# A minibinder interface with a DUF4145 domain

The starting design was an 85-residue minibinder that laid its first helix along a largely helical surface of its target, a DUF4145 domain-containing protein from a Rhodanobacter species.

Target sequence: MPVNEAPEHVDLSVAKAFIDGLDVLQVKKWTLAAGSFRTALDRATKILWDEPKDGVKAPQTLAARIKELGPRMGIAQSLIEWANNVRVVGNEIHELGEVSEEDAMDAAHFTEMFLIYTFTLPRQVADFRVRRKP

Starting design: HKKRRKFFSEEDREELLKAFDTALTVFIFLAQQEAKKKGEPISAEDAIEEAVKEVKETYPELLDDDDARELFEEAVERIVRRFKR

Predicted starting complex, target first:
Amino acid sequence: MPVNEAPEHVDLSVAKAFIDGLDVLQVKKWTLAAGSFRTALDRATKILWDEPKDGVKAPQTLAARIKELGPRMGIAQSLIEWANNVRVVGNEIHELGEVSEEDAMDAAHFTEMFLIYTFTLPRQVADFRVRRKP
Amino acid sequence: HKKRRKFFSEEDREELLKAFDTALTVFIFLAQQEAKKKGEPISAEDAIEEAVKEVKETYPELLDDDDARELFEEAVERIVRRFKR
Repeated sequence: MPVNEAPEHVDLSVAKAFIDGLDVLQVKKWTLAAGSFRTALDRATKILWDEPKDGVKAPQTLAARIKELGPRMGIAQSLIEWANNVRVVGNEIHELGEVSEEDAMDAAHFTEMFLIYTFTLPRQVADFRVRRKP
Repeated sequence: HKKRRKFFSEEDREELLKAFDTALTVFIFLAQQEAKKKGEPISAEDAIEEAVKEVKETYPELLDDDDARELFEEAVERIVRRFKR
């Protein structure tokens, strides 16, 4: 079976949750996979909040963190909206018990894109700028 | 007397070009998905235009760098060719 990977430069705790979701997705456990992607977002949004920057505490719920993270970081609104969709899919209560294959696959894809935009791309850009200095 | 860009290696170029291509692809996909949800189909050209706008809004200071802007424009050109073939 192929080895699942997280995007580059993603925090280890976030990457673990994302990889767990992919592993579970491969064995067609859709609801468990969506839960793992929700966990990845929960961890990611806590880290991205960066409380030391200004001392403002992260909202306690994932929903509030996603809502407020866009203005705080300047993240594209469409990406914030899809992060919220992953949160909802990963919450079984709102799905009345089961997550479909299509929804789990969408959650995986959107979580990956979120991690790329918030961890991978900013680090690649920063590394590029450092490498260009004499 | 042409000045070489000593620290803009082929590896650095490829990495940033790939990052821009990935970013554009993500936003094209999101624009297309949003259009499908609303029942308002979007052309590839319009989805690309929205993606370009989103990347510029995400990395405005990066695109002030001539080298990065050049790579971004190349990434856009490659995506346009992909949809016109």

The binder's first helix met a hydrophobic stretch that included target Trp82, Met113, Tyr117, Leu121 and Phe128. Binder Tyr59 and Leu62 added contact around target Val125, while acidic binder residues paired with target Arg131 and Arg132. All structures and binding outcomes described here were computed, not measured. Each design was made from, and compared with, the best one so far, termed the template.

## The hydrophobic face and its charged edge

With V26S and Y59M, the first design was likely a poorer binder than the template. Binder Val26 had rested against target Met113, and Tyr59 against target Leu121 and Val125. The variant could not be placed reliably on the target. Shrinking these nonpolar contacts may have been the cause, although the two mutations could not be separated.

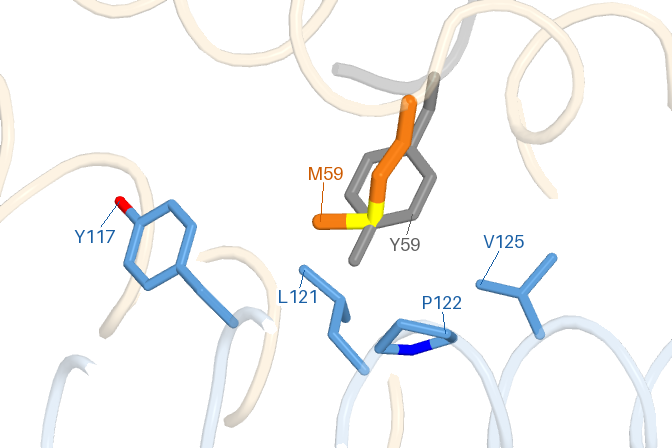
Y59M beside target Tyr117, Leu121, Pro122 and Val125, with the old side chain gray, the new one orange and target residues blue, as in all close-ups. Throughout, dashed lines are the polar contacts of just the one model drawn; some don't hold up in repeat predictions, and the text doesn't count them.

The predicted effect of Y59K with L62I on affinity was detrimental. Both original residues, in a loop and the third helix respectively, had touched target Val125, and no dependable complex emerged without them. A charged lysine was plausibly ill suited to this nonpolar patch, but the isoleucine may also have contributed.

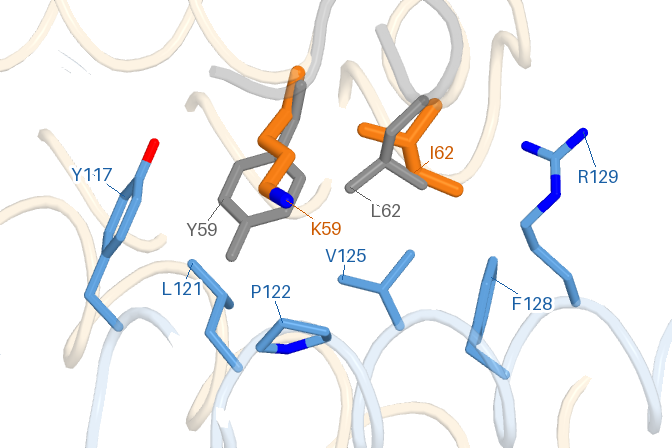
Y59K and L62I near target Tyr117, Leu121, Val125, Phe128 and Arg129.

Where F29K was made in the first helix, predicted affinity slipped. The phenylalanine had lain against target His109 and Phe110, whereas the lysine variant had no well-defined binding position. A positive charge was probably hard to accommodate beside these rings.

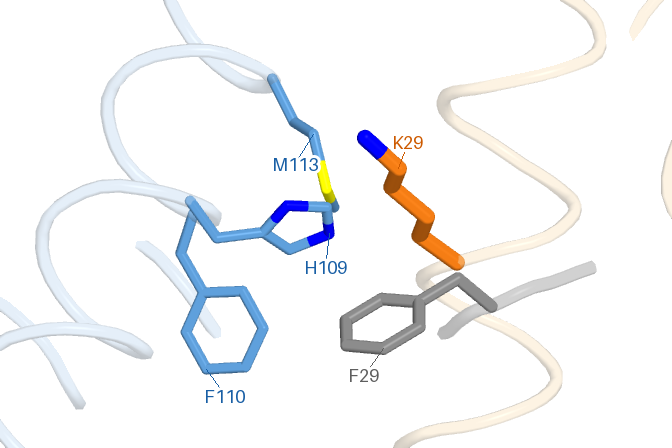
F29K beside target His109, Phe110 and Met113.

The binder was next modified by D12E, near the start of the first helix, and its predicted affinity rose. Asp12 had formed a salt bridge with target Arg131; the longer glutamate still touched that residue but lost the bridge. Binder Thr22 gained contact with target Leu121, while binder Val26 left target Met113. These contacts did not clearly explain the gain, though glutamate generally favors helices more than aspartate does. The D12E design became the template.

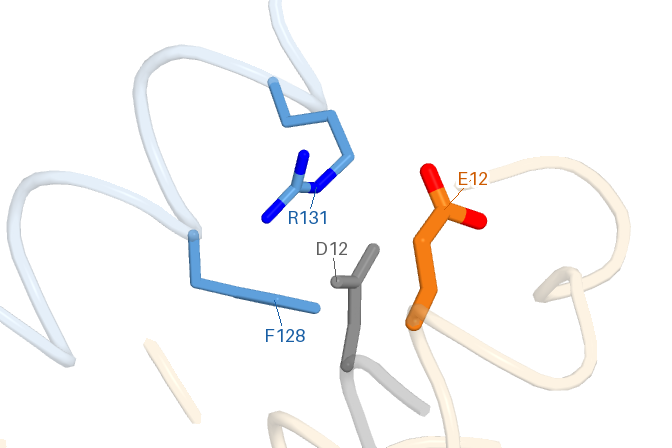
D12E beside target Phe128 and Arg131.

## The third helix and the middle of the first

The L62I variant was predicted to be an impaired binder. In this template, Leu62 reached both target Val125 and Phe128, but isoleucine kept only Phe128. Binder Phe8, Thr22 and Glu61 also lost their packing against target Arg132, Leu121 and Arg129, respectively. Because leucine and isoleucine are isomers, shape probably mattered: isoleucine branches closer to the backbone.

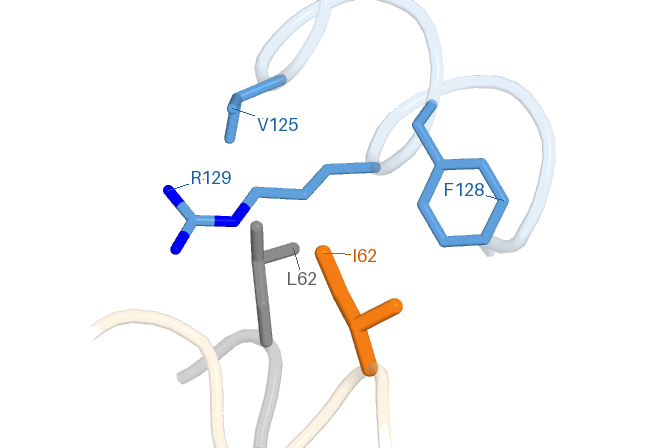
L62I beside target Val125, Phe128 and Arg129.

A19H with E61Q likely gave a poorer binder than the template. Binder Ala19 had only grazed target Leu121 and Gln124; histidine pressed against both and formed a hydrogen bond to Gln124. However, the neutral Gln61 lost the salt bridge that Glu61 had made with target Arg129, and binder Tyr59 parted from target Leu121. The new hydrogen bond apparently did not offset the other changes.

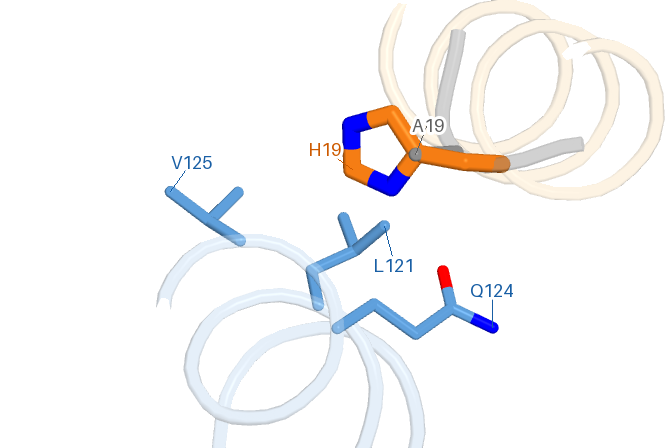
A19H beside target Leu121, Gln124 and Val125.

The expected effect of F29I with K37M on affinity was strongly detrimental. Binder Phe29 had covered target His109, Phe110 and Met113, and Lys37, farther along the helix, had paired with target Glu81. The variant could not be docked with confidence. Either the branched isoleucine or the loss of charge at position 37 could have been responsible.

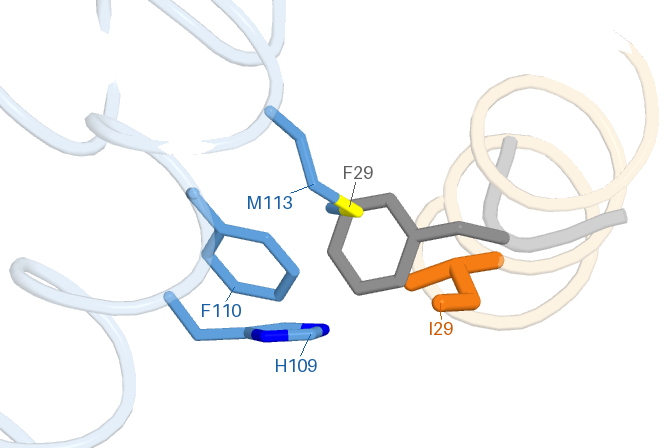
F29I beside target His109, Phe110 and Met113.

Where F29H and L62Y were made together, modelled affinity slipped. Of its predecessor's target partners, the more polar His29 retained only His109, and the bulkier Tyr62 kept Val125 but lost Phe128. The binder settled differently, separating its Val26 from target Tyr117 and its Tyr59 from target Val125. The new rings appeared to fit the surface less well.

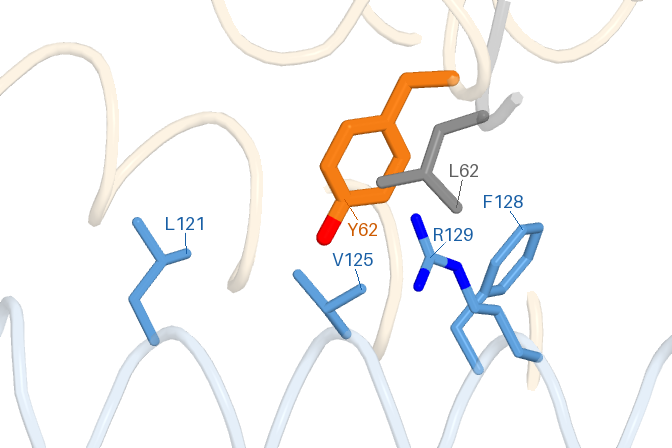
L62Y beside target Leu121, Val125, Phe128 and Arg129.

When E12D and F29H were combined, predicted affinity fell sharply. Binder Glu12 had touched target Arg131, and Phe29 the patch around target Phe110, but no credible arrangement was found for the variant. The result was consistent with the earlier preference for glutamate at position 12, although the histidine's share was not isolated.

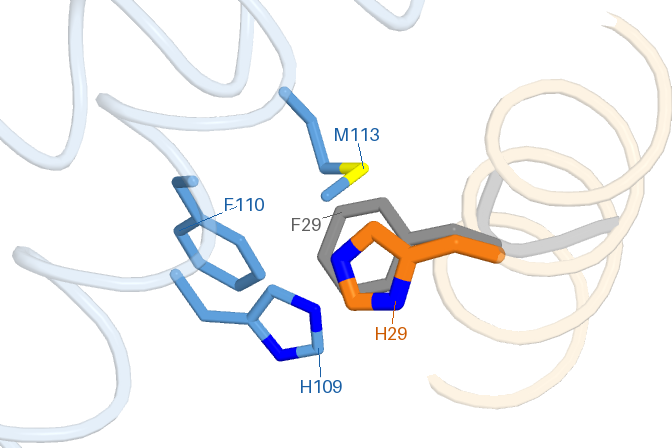
F29H, laid onto the template's pose, beside target His109, Phe110 and Met113.

## The N-terminal loop and the surface around target Gln124

The variant carrying F8Q and E61K was predicted to be an impaired binder. Phe8, in the binder's N-terminal loop, had lain against target Phe128 and Arg132, while Glu61 had paired with target Arg129. The variant's placement was uncertain. Removing the ring and putting a positive charge near an arginine were both plausible causes.

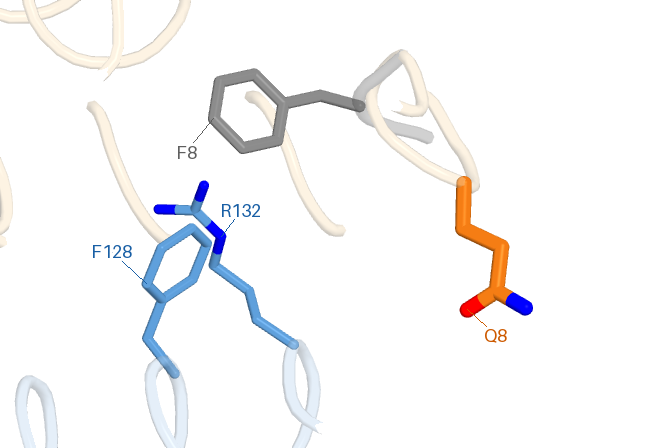
F8Q, laid onto the template's pose, beside target Phe128 and Arg132.

F8Y with E61A, at the same positions, left the binder likely on par with the template, which was retained. Tyr8 preserved the aromatic contact with target Phe128 and Arg132 and added a hydrogen bond to the latter. Ala61 scarcely reached target Arg129. That salt bridge was thus either dispensable or compensated for by the tyrosine.

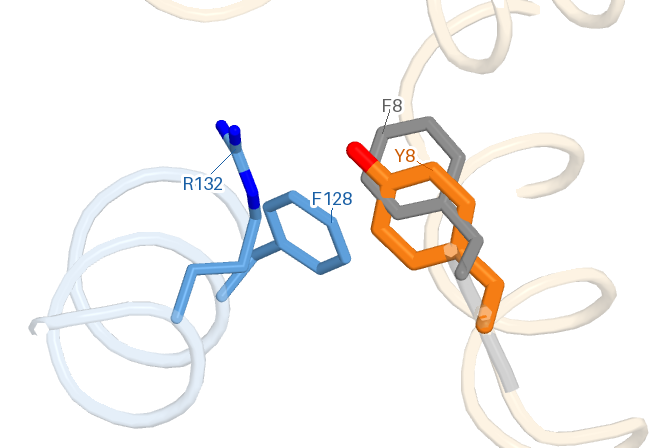
F8Y beside target Phe128 and Arg132.

The predicted effect of K6R with T22S on affinity was strongly beneficial. Neither lysine nor arginine at loop position 6 held a stable contact with the target. In the first helix, Thr22 had leaned on target Leu121, whereas the smaller serine formed a hydrogen bond to target Gln124, and binder Thr25 came against target Met113. Losing the methyl group may have let the helix seat better, but neither mutation was tested alone. Both entered the template.

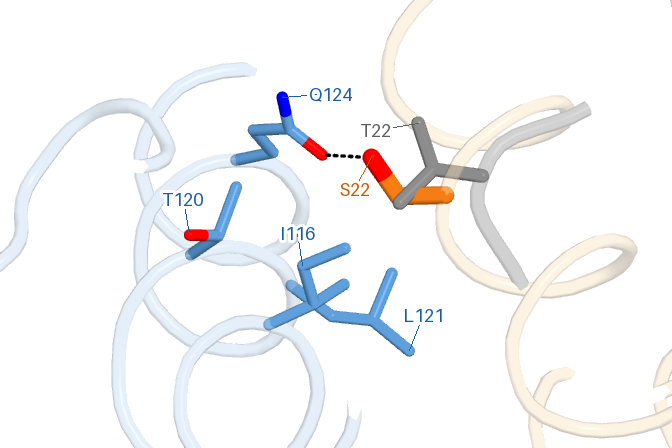
T22S beside target Ile116, Thr120, Leu121 and Gln124.

Where F8W and A19V were made, predicted affinity climbed again. Trp8 presented a larger ring to target Phe128 and Arg132, and Val19 turned alanine's marginal contact into packing against target Gln124 and Val125. Target Arg132 also gained a backbone hydrogen bond with binder Phe7 and a salt bridge with binder Glu12, and lost an unfavorable neighbor in binder Arg5. These gains seemingly outweighed the contacts lost between binder Phe27 and target Tyr117, and binder Leu30 and target Trp82. Both mutations were carried forward.

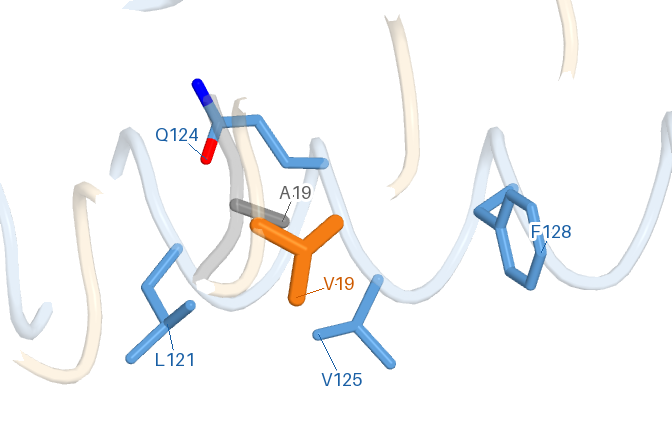
A19V beside target Leu121, Gln124, Val125 and Phe128.

## Along the first helix toward target Trp82

The binder was then modified by K18V and E34D, and its predicted affinity fell. Lys18 had formed a salt bridge with target Glu8, whereas valine merely brushed target Gln124. Asp34 formed a hydrogen bond to target Ser78, which the glutamate had hardly reached. Binder Glu61 gained packing against target Arg129, but binder Val19 lost target Val125. The broken salt bridge was a plausible, though unisolated, cause.

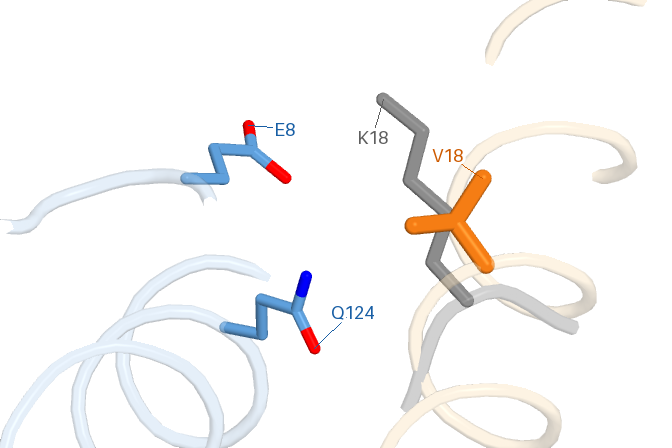
K18V near target Glu8 and Gln124.

The variant with V26A and Q33R was predicted to be a greatly impaired binder. Val26 had sat against target Ile116 and Tyr117, while alanine only skimmed target Met113 and Ile116. Arg33 exchanged glutamine's contact with target Trp82 for target Phe110 and a salt bridge with target Asp106. Binder Glu15 and Phe27 gained target Phe128 and Tyr117, respectively, but binder Val19 lost target Val125. The added contacts probably could not replace the packing lost at the center of the helix.

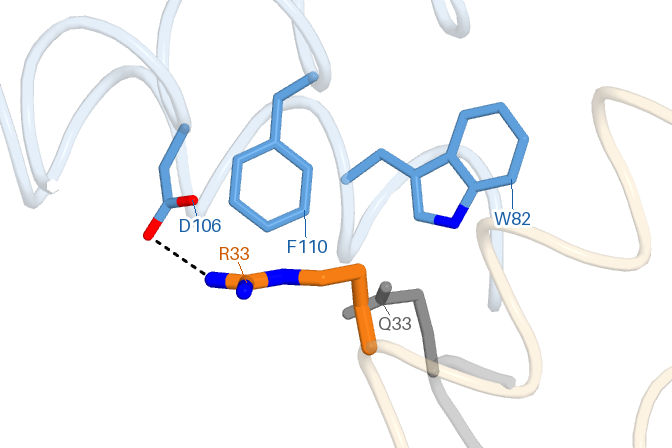
Q33R near target Trp82, Asp106 and Phe110.

E15S with F29A likely produced a better binder than the template. Ser15 gave up glutamate's salt bridge with target Arg131 and lay against target Phe128. Ala29 relinquished target His109 and Phe110, kept Met113 and gained Trp82, while binder Arg6 formed a backbone hydrogen bond to target Arg132. Smaller side chains may have allowed a closer approach, which would fit the poorer predictions for designs with lysine, isoleucine or histidine at position 29. Both mutations were kept.

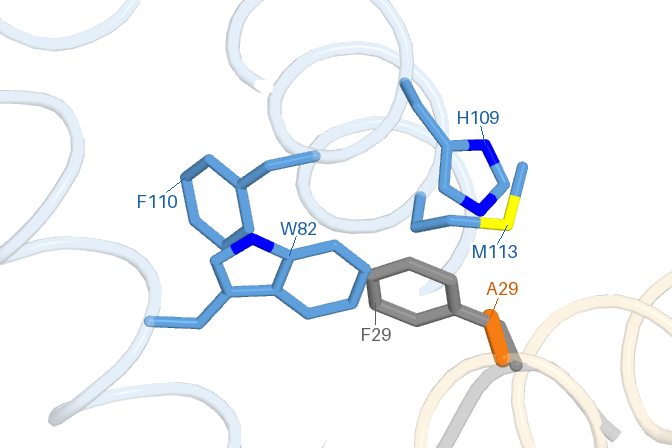
F29A among target Trp82, His109, Phe110 and Met113.

## The interface as a whole

This last design was the best overall. It carried K6R, F8W, D12E, E15S, A19V, T22S and F29A, had a confidently modelled interface, and was predicted to bind far better than the starting design.

Final design: HKKRRRFWSEEERESLLKVFDSALTVFIALAQQEAKKKGEPISAEDAIEEAVKEVKETYPELLDDDDARELFEEAVERIVRRFKR

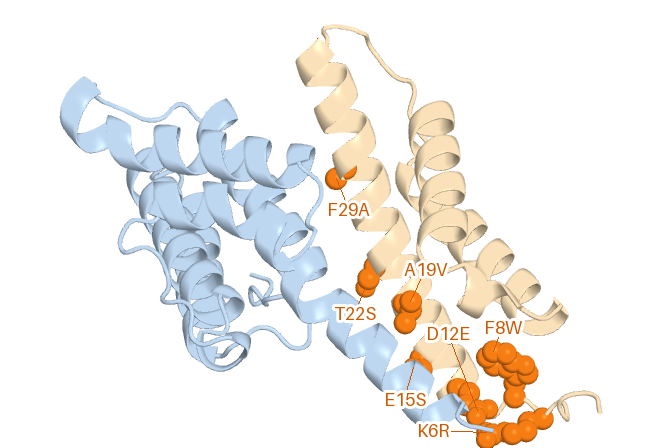
The final complex, with the target pale blue, the binder pale orange and side chains that differ from the start as orange spheres.

The predictions favored a binder helix presenting compact side chains to the target's hydrophobic face: valine at 19 against Gln124 and Val125, valine at 26 against Ile116 and Tyr117, and alanine at 29 against Trp82 and Met113. Serines suited binder positions 15 and 22, the latter forming a hydrogen bond to target Gln124. Larger groups belonged around this core, with an aromatic residue at 8 against target Phe128 and Arg132, tyrosine at 59 against target Leu121 and Val125, and leucine at 62 against target Phe128. At the margins, the favored design paired binder Glu12 and Asp65 with target Arg132, Lys18 with target Glu8, and Lys37 with target Glu81.

The clearest substitutions to avoid were lysine at 29 and isoleucine at 62, and glutamate was preferred to aspartate at 12. Evidence from paired mutations also argued, less firmly, against shrinking Val26, removing the ring at 8 or 59, or placing lysine at 61. An extra hydrogen bond or salt bridge did not by itself assure a better prediction; close fit along the hydrophobic face appeared to matter more.